# A three-helix-face minibinder on an alkyltransferase-like domain

What is the target? It is a methylated-DNA-[protein]-cysteine S-methyltransferase DNA-binding domain-containing protein from Alphaproteobacteria, a family best known for repairing alkylated DNA.

The target's sequence: MTRTYKSFEAIYALVKEVPPGQAASYGMIASLIQGATARIVGYAMAATPEGQGIPWQRIINSAGKISERDGATRQRDRLTAEGIAFTKSGKVDWKKCRWEGPSEAWLEIHKVDFMDFLEIQSKWPGR

What is set against it? A 65-residue minibinder, the first incumbent, meaning the design that each step modifies and is compared with.

The starting binder's sequence: SLSPAQREQVLRELRIALQMAQQLPSERARKLIAYLEAMLAGGDLEEAAGFPEKYGFAFDADEDQ

Predicted structure:
Amino acid sequence: MTRTYKSFEAIYALVKEVPPGQAASYGMIASLIQGATARIVGYAMAATPEGQGIPWQRIINSAGKISERDGATRQRDRLTAEGIAFTKSGKVDWKKCRWEGPSEAWLEIHKVDFMDFLEIQSKWPGR
Amino acid sequence: SLSPAQREQVLRELRIALQMAQQLPSERARKLIAYLEAMLAGGDLEEAAGFPEKYGFAFDADEDQ
Repeated sequence: MTRTYKSFEAIYALVKEVPPGQAASYGMIASLIQGATARIVGYAMAATPEGQGIPWQRIINSAGKISERDGATRQRDRLTAEGIAFTKSGKVDWKKCRWEGPSEAWLEIHKVDFMDFLEIQSKWPGR
Repeated sequence: SLSPAQREQVLRELRIALQMAQQLPSERARKLIAYLEAMLAGGDLEEAAGFPEKYGFAFDADEDQ
């Protein structure tokens, strides 16, 4: 019997909610999933399975930057092609591209009260 | 640099990630497993503590590096 992938599966499903032209921080994703942390989300992105349409490129650090590593240029190029601009310092403008959160349907399915969501969202970068 | 509480939290998160990665049948999951096992066996926890905010860690599933 196949084991259920609770946290990583939930992380991937939520990341799929981030549309092109928007970005989220690791902490933003973690704030909406019980038991997740920014570090766990980062590991989930590192382990992203092939062929499932998970837009891992849209998850960046809370400073609005992509840390230097193999693949950083490809990630920036994907985001630029999606309409996100980077400054000379390598930062995005969170006010322009910050993901606004998942649908109300998602909040209802995962039993996140809307007022609680607004409180979580108030702590997101660029607010 | 890391307090005892911070070290314990990082270790807890490494163990959680290891358990979850072991359920994924991909090469990137295997690479992550090897990394996590090394960190738990005495790796640089200050490096792990800076992940992903400081050091970023993403693999491109659909493309060569």

Where does the binder sit? It covers a mixed surface on the target: greasy and aromatic side chains (Phe8, Tyr26, Tyr43, Ala46), positive ones (Arg39, Arg69, Arg74) and polar loop residues such as Asn61 and Ser67. Binder helices 1 and 2 face Phe8 and Tyr43, while helix 4 runs past Tyr26, Arg39 and Ala46.

How are effects judged? The structures are modelled, and every effect on binding told here rests on a computed interface score, not on a laboratory measurement.

## Helix 4 and the loops at its ends

What happens when helix 4 takes P52R, F59E and D62Y together? The trio is inferior by the score, so the incumbent stays. The binder's Pro52 rests on the target's Tyr26, Ala38, Arg39 and Gly42, and Phe59 on Ala46; Arg52 and Glu59 hold nothing steadily. Tyr62 gains Arg39, but the pose shifts and the backbone hydrogen bonds from Ala48 and Phe51 to Arg39 vanish. A positive side chain at 52 probably suits a site beside Arg39 poorly.

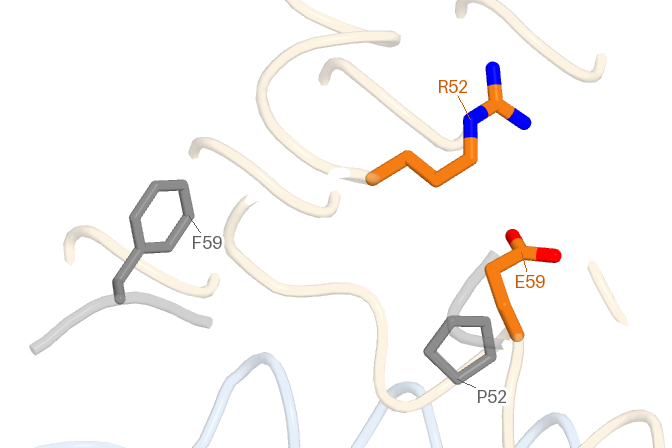
Close-up of P52R and F59E, with the old side chains gray, the new ones orange and no target residue near enough to be drawn in blue. In every panel, a dashed line is a polar contact in that particular model; the discussion ignores those that don't recur across predictions.

How does the binder respond to A21G in helix 1, F51M in the loop before helix 4, and F57W within helix 4? Computed binding goes down sharply, and the incumbent is kept. Phe51 gives a backbone hydrogen bond to Arg39 and lies against Gly42 and Tyr43; Met51 has no lasting contact. Trp57 trades Ala46 for Tyr26, and residue 21 merely grazes Phe8 either way. Losing the aromatic ring at 51 may explain part of the drop, though the changes are not separated.

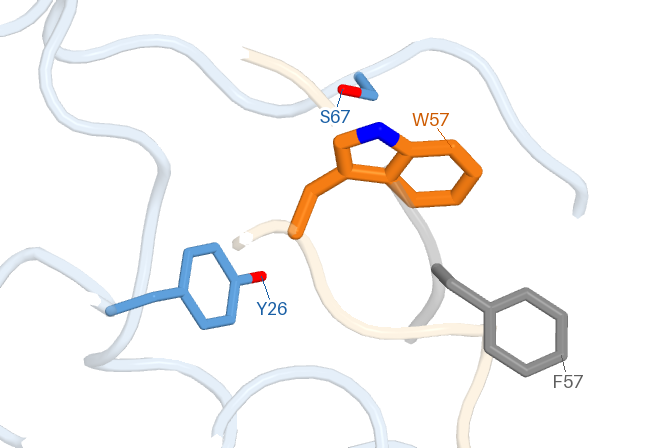
Close-up of F57W with the target's Tyr26 and Ser67.

What do A21K, on helix 1, and E63D, in the loop after helix 4, do as a pair? They score far below the incumbent, which remains. Glu63 forms a salt bridge with the target's Arg74, whereas Ala21 only brushes Phe8. The model settles on no reliable placement for the variant, so its new contacts cannot be read. Asp63 keeps the charge on a shorter side chain, but nothing shows which change does the harm.

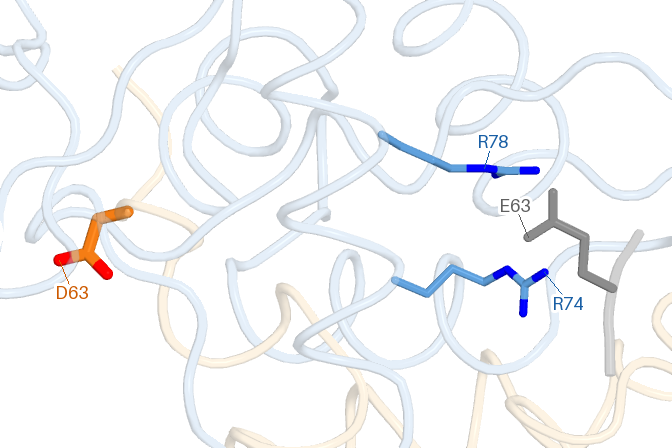
Close-up of E63D with the target's Arg74 and Arg78.

## Helices 1 and 2 beside Phe8 and Tyr43

Can the binder take Q19N in helix 1, R28H in helix 2 and A48G in helix 3? By the score this version is far inferior, and the incumbent holds. Arg28 lies on Ala47 and its side chain hydrogen-bonds to the backbone of Thr48; His28 touches Ala47 and Glu50 without that bond. Gly48 loses the backbone hydrogen bond to Arg39, and residue 19 has no steady contact before or after. As the pose moves, Phe51 and Pro52 also lose contacts, so a general loosening is the likeliest reading.

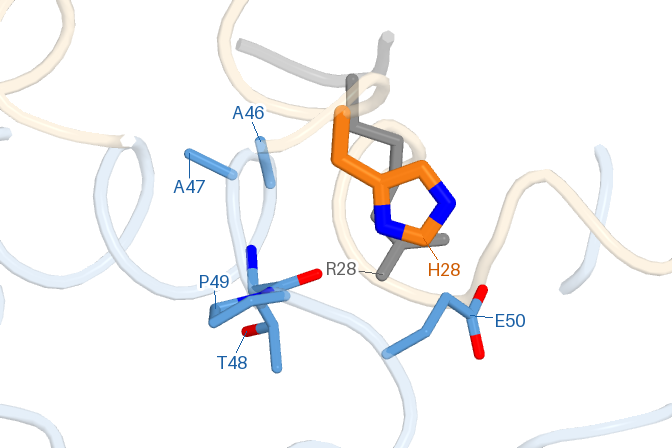
Close-up of R28H with the target's Ala46, Ala47, Thr48, Pro49 and Glu50.

What if helix 1 carries M20R while helix 2 carries L36F? Computed binding falls a long way, leaving the incumbent in place. Met20 sits on the target's Ser7 and Phe8. Arg20 keeps both, adds Lys6 and hydrogen-bonds to that residue's backbone, while Phe36 stays on Tyr43 as Leu36 does. More contacts do not mean a better score here; placing a positive charge beside Lys6 is a plausible cost.

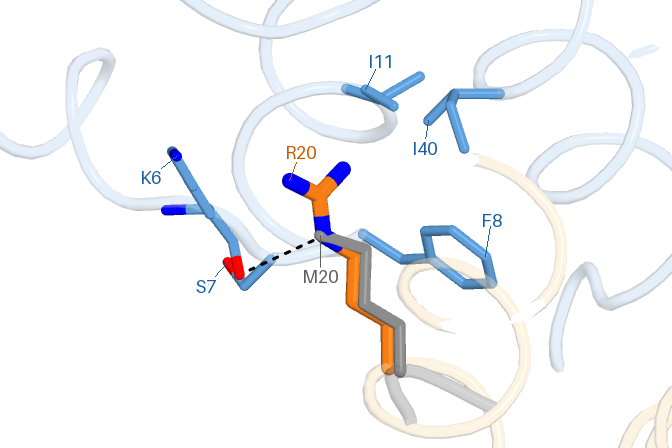
Close-up of M20R with the target's Lys6, Ser7, Phe8, Ile11 and Ile40.

Where do Q19N, L36Y and, in helix 4, K54R lead? Far below the incumbent by the score, so none is carried forward. Tyr36 still meets Tyr43, and residue 19 remains without steady contact. Lys54 makes a backbone hydrogen bond to the target's Ser67, but Arg54 only skims Ser67 and its neighbours. The pose shifts too, and Leu24 leaves Phe8. The loosened contacts at Ser67 and Phe8 may contribute, but the three changes cannot be told apart.

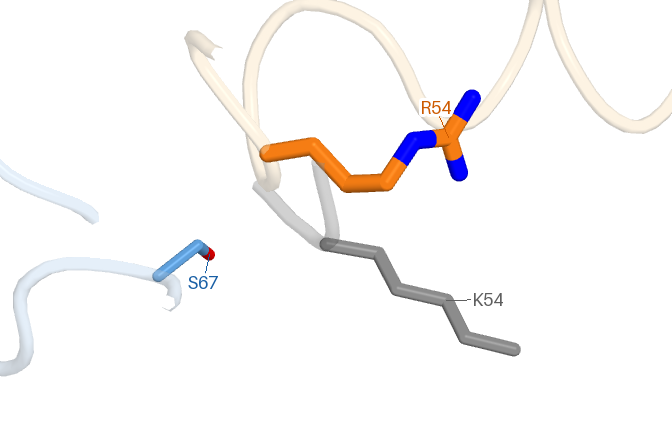
Close-up of K54R with the target's Ser67.

## Helix 1 and the middle of helix 4

What follows from A17L and A21V on helix 1 with G56E on helix 4? The combination is far inferior by the score, and the incumbent survives. Yet contacts increase: Leu17 adds Phe8 and Ile40 to Ala17's Tyr43, Val21 settles on Phe8, and Glu56 rests on Ser67, which Gly56 only grazes. The contacts do not explain this result.

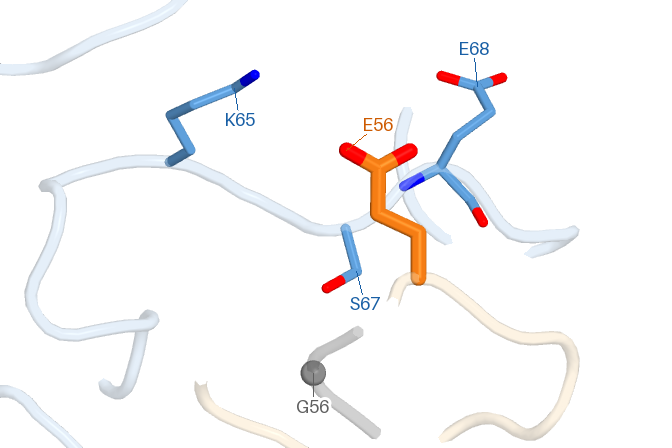
Close-up of G56E with the target's Lys65, Ser67 and Glu68.

How do P52A and D60N, both on helix 4, fare together? They score below the incumbent, which stays. Ala52 keeps Arg39 but gives up Tyr26, Ala38 and Gly42, and Asn60 loses Asp60's salt bridge with Arg74. The backbone hydrogen bonds from Ala48 and Phe51 to Arg39 go as well. A smaller side chain at 52 and a missing negative charge at 60 both plausibly weaken the fit.

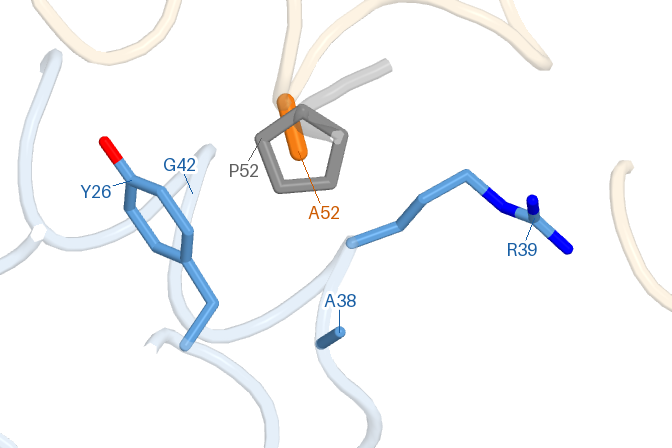
Close-up of P52A with the target's Tyr26, Ala38, Arg39 and Gly42.

And M20F on helix 1 with G56A on helix 4? Computed binding goes up, and this pair becomes the incumbent. Phe20 keeps Met20's Ser7 and Phe8 and adds Tyr5 and Lys6. Ala56 settles on Ser67 and Arg69, where Gly56 has only fleeting contact. Leu24 loses Phe8 in the exchange. The broader aromatic side chain at 20 likely helps, but the two changes arrive together and share the credit.

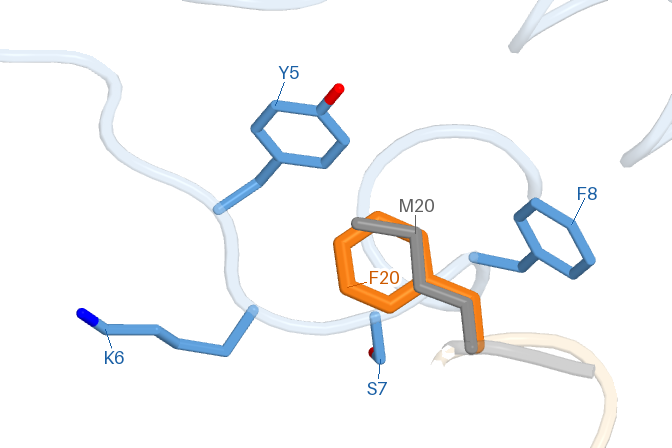
Close-up of M20F with the target's Tyr5, Lys6, Ser7 and Phe8.

## The target-facing side of helix 4

What does added aromatic bulk do, as A29W in helix 2 and A58Y in helix 4? It scores far below the new incumbent, which is retained. Both alanines lie close to the target with only slight contact, Ala29 near Ala47 and Ala58 near Arg69 and Asp70. The model gives no trustworthy position for the variant, so no new contacts can be described. Crowding by two large rings is one possible cause.

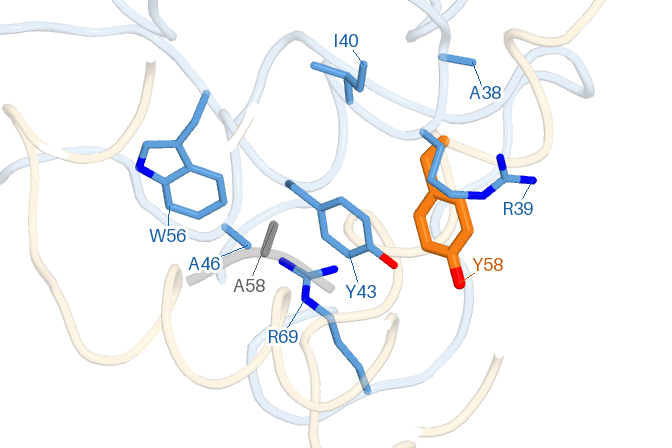
Close-up of A58Y with the target's Ala38, Arg39, Ile40, Tyr43, Ala46, Trp56 and Arg69.

What becomes of the interface with F20M, L36H and Y55D? It is far inferior by the score, so the incumbent keeps Phe20. Met20 drops Lys6 but holds Tyr5, Ser7 and Phe8; His36 stays on Tyr43; residue 55 makes only marginal contact, first with Ser67 and then with Ala46. The pose shifts, and Arg28 loses both Ala47 and its hydrogen bond to the backbone of Thr48. The smaller contact at 20 may matter, but the wider shift blurs the cause.

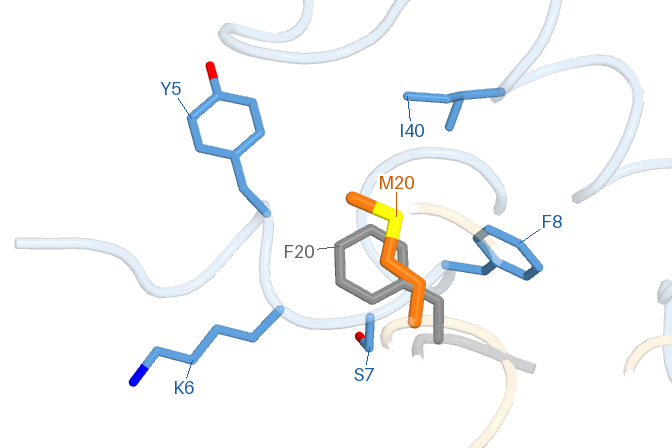
Close-up of F20M with the target's Tyr5, Lys6, Ser7, Phe8 and Ile40.

Does helix 4 accept P52I, K54V and F57Y? Computed binding goes down, and the incumbent continues. Ile52 keeps Tyr26, Ala38 and Arg39 but not Gly42. Val54 lacks the backbone hydrogen bond to Ser67, and Tyr57 moves from Ala46 to Arg69. Ala48 and Phe51 also let go of Arg39. The reduced hold on Arg39 may account for some of the loss.

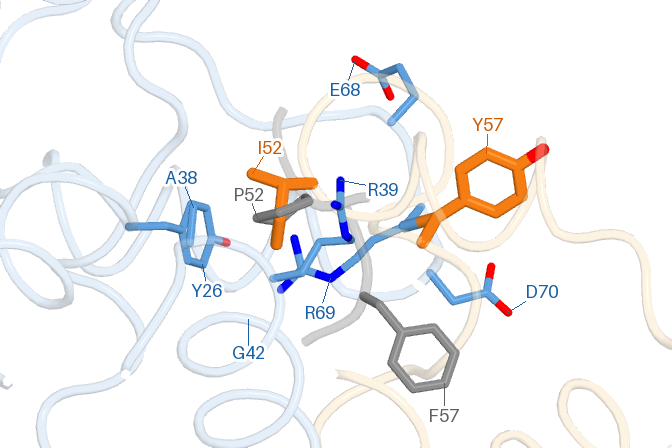
Close-up of P52I and F57Y with the target's Tyr26, Ala38, Arg39, Gly42, Glu68, Arg69 and Asp70.

What about Y55I, F57H and A58M, close neighbours on the same helix? This trio is superior by the score and becomes the incumbent. Ile55 packs against Arg39, Gly42 and Tyr43, where Tyr55 barely reaches Ser67. His57 leaves Ala46 for Trp56 and Arg69, hydrogen-bonding to the latter, while Met58 covers Tyr43 and Ala46. Some older bonds disappear, including Ala48's to Arg39. Better greasy coverage of Tyr43 and Ala46 probably outweighs them, though the trio is not dissected.

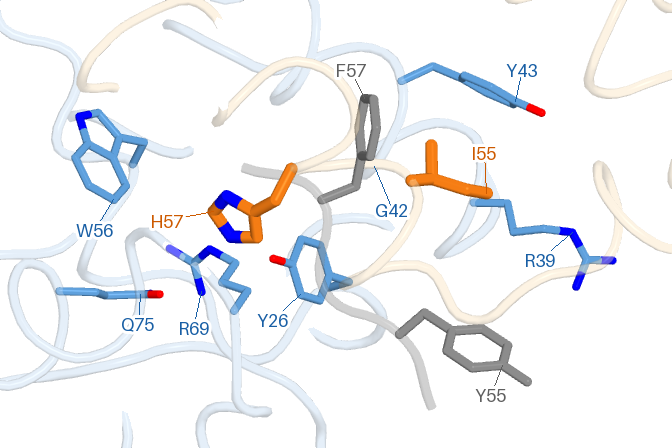
Close-up of F57H and Y55I with the target's Tyr26, Arg39, Gly42, Tyr43, Trp56, Arg69 and Gln75.

## Tyr43 and the two ends of the interface

What does helix 2 make of I33V, Y35F and L36T? The score is about level, and the incumbent stays. Residue 33 has no steady contact in either form. Phe35 settles on Tyr43, which Tyr35 only grazes, while Thr36 loses Leu36's hold on the same residue. One contact gained and one lost at Tyr43 may roughly cancel.

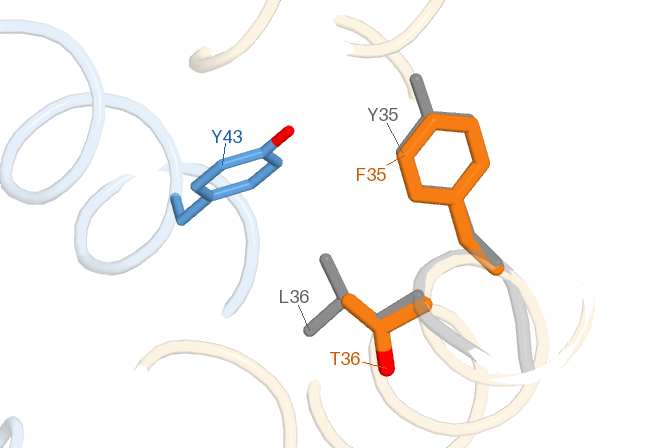
Close-up of Y35F and L36T with the target's Tyr43.

How does helix 1 tolerate A17L with F20K? It scores far below the incumbent, which is unchanged. Ala17 touches Tyr43, and Phe20 spans Tyr5, Lys6, Ser7 and Phe8. No dependable pose emerges, so the replacements' contacts stay unknown. Exchanging an aromatic ring for a positive charge near Lys6 is a likely handicap, though Leu17 may share the blame.

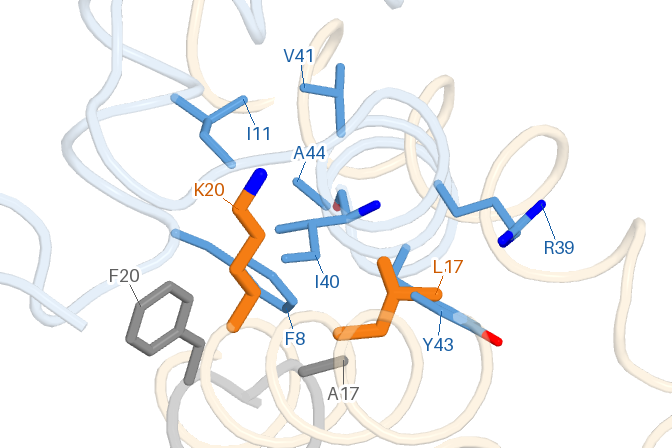
Close-up of F20K and A17L with the target's Phe8, Ile11, Arg39, Ile40, Val41, Tyr43 and Ala44.

What if L24D, L36I and E53M are made at once? Computed binding drops heavily, and the incumbent stands. Leu24 rests on Phe8 and Tyr12, Leu36 on Tyr43, and Glu53 on Tyr26 and Ser67, with hydrogen bonds to Asn61 and Ser67. The variant has no reliable modelled pose. Asp24 puts a charge among aromatic rings and Met53 cannot replace Glu53's charged, hydrogen-bonding group, so either could hurt.

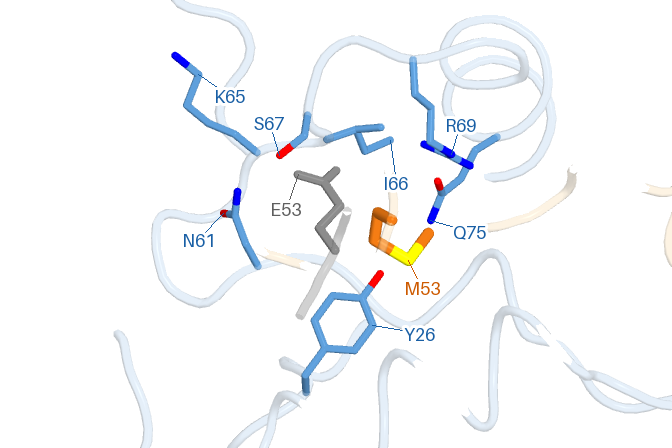
Close-up of E53M with the target's Tyr26, Asn61, Lys65, Ile66, Ser67, Arg69 and Gln75.

## The whole interface

Which design ends as the best? The incumbent carrying M20F, Y55I, G56A, F57H and A58M, which is far superior to the starting binder by the score.

The final binder's sequence: SLSPAQREQVLRELRIALQFAQQLPSERARKLIAYLEAMLAGGDLEEAAGFPEKIAHMFDADEDQ

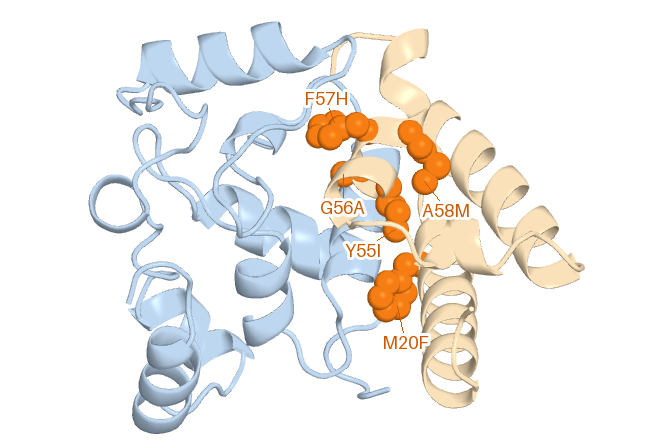
The whole final complex, with the target pale blue, the binder pale orange and the side chains that differ from the start shown as orange spheres.

What does this target want from a binder? At the Phe8 end, the predictions favor a broad aromatic at binder position 20 and a greasy residue at 24. Arg20 and Lys20 appear only in much weaker combinations, so positive charge near Lys6 looks unwise. Ala17 seems best left small, since Leu17 occurs in two poor combinations, never alone.

Around Tyr43 and Ala46, the predictions favor Ile55 and Met58 on helix 4. Position 36 is less clear: leucine serves well, yet threonine is tolerated alongside Phe35.

Near Arg39, Pro52 outlasts arginine, alanine and isoleucine, each tried in company, and Phe51 looks worth keeping. Glu13, never varied, pairs with Thr37 and Arg39 in the model.

Toward Asn61, Ser67 and Arg69, the predictions favor a hydrogen-bonding acid at 53 and His57. Acids at 60 and 64 suit the target's Arg69 and Arg74. What to avoid, with the doubt that combined changes leave, is positive charge beside Lys6 or Arg39, charge among the rings at Phe8, and the loss of acids facing arginines.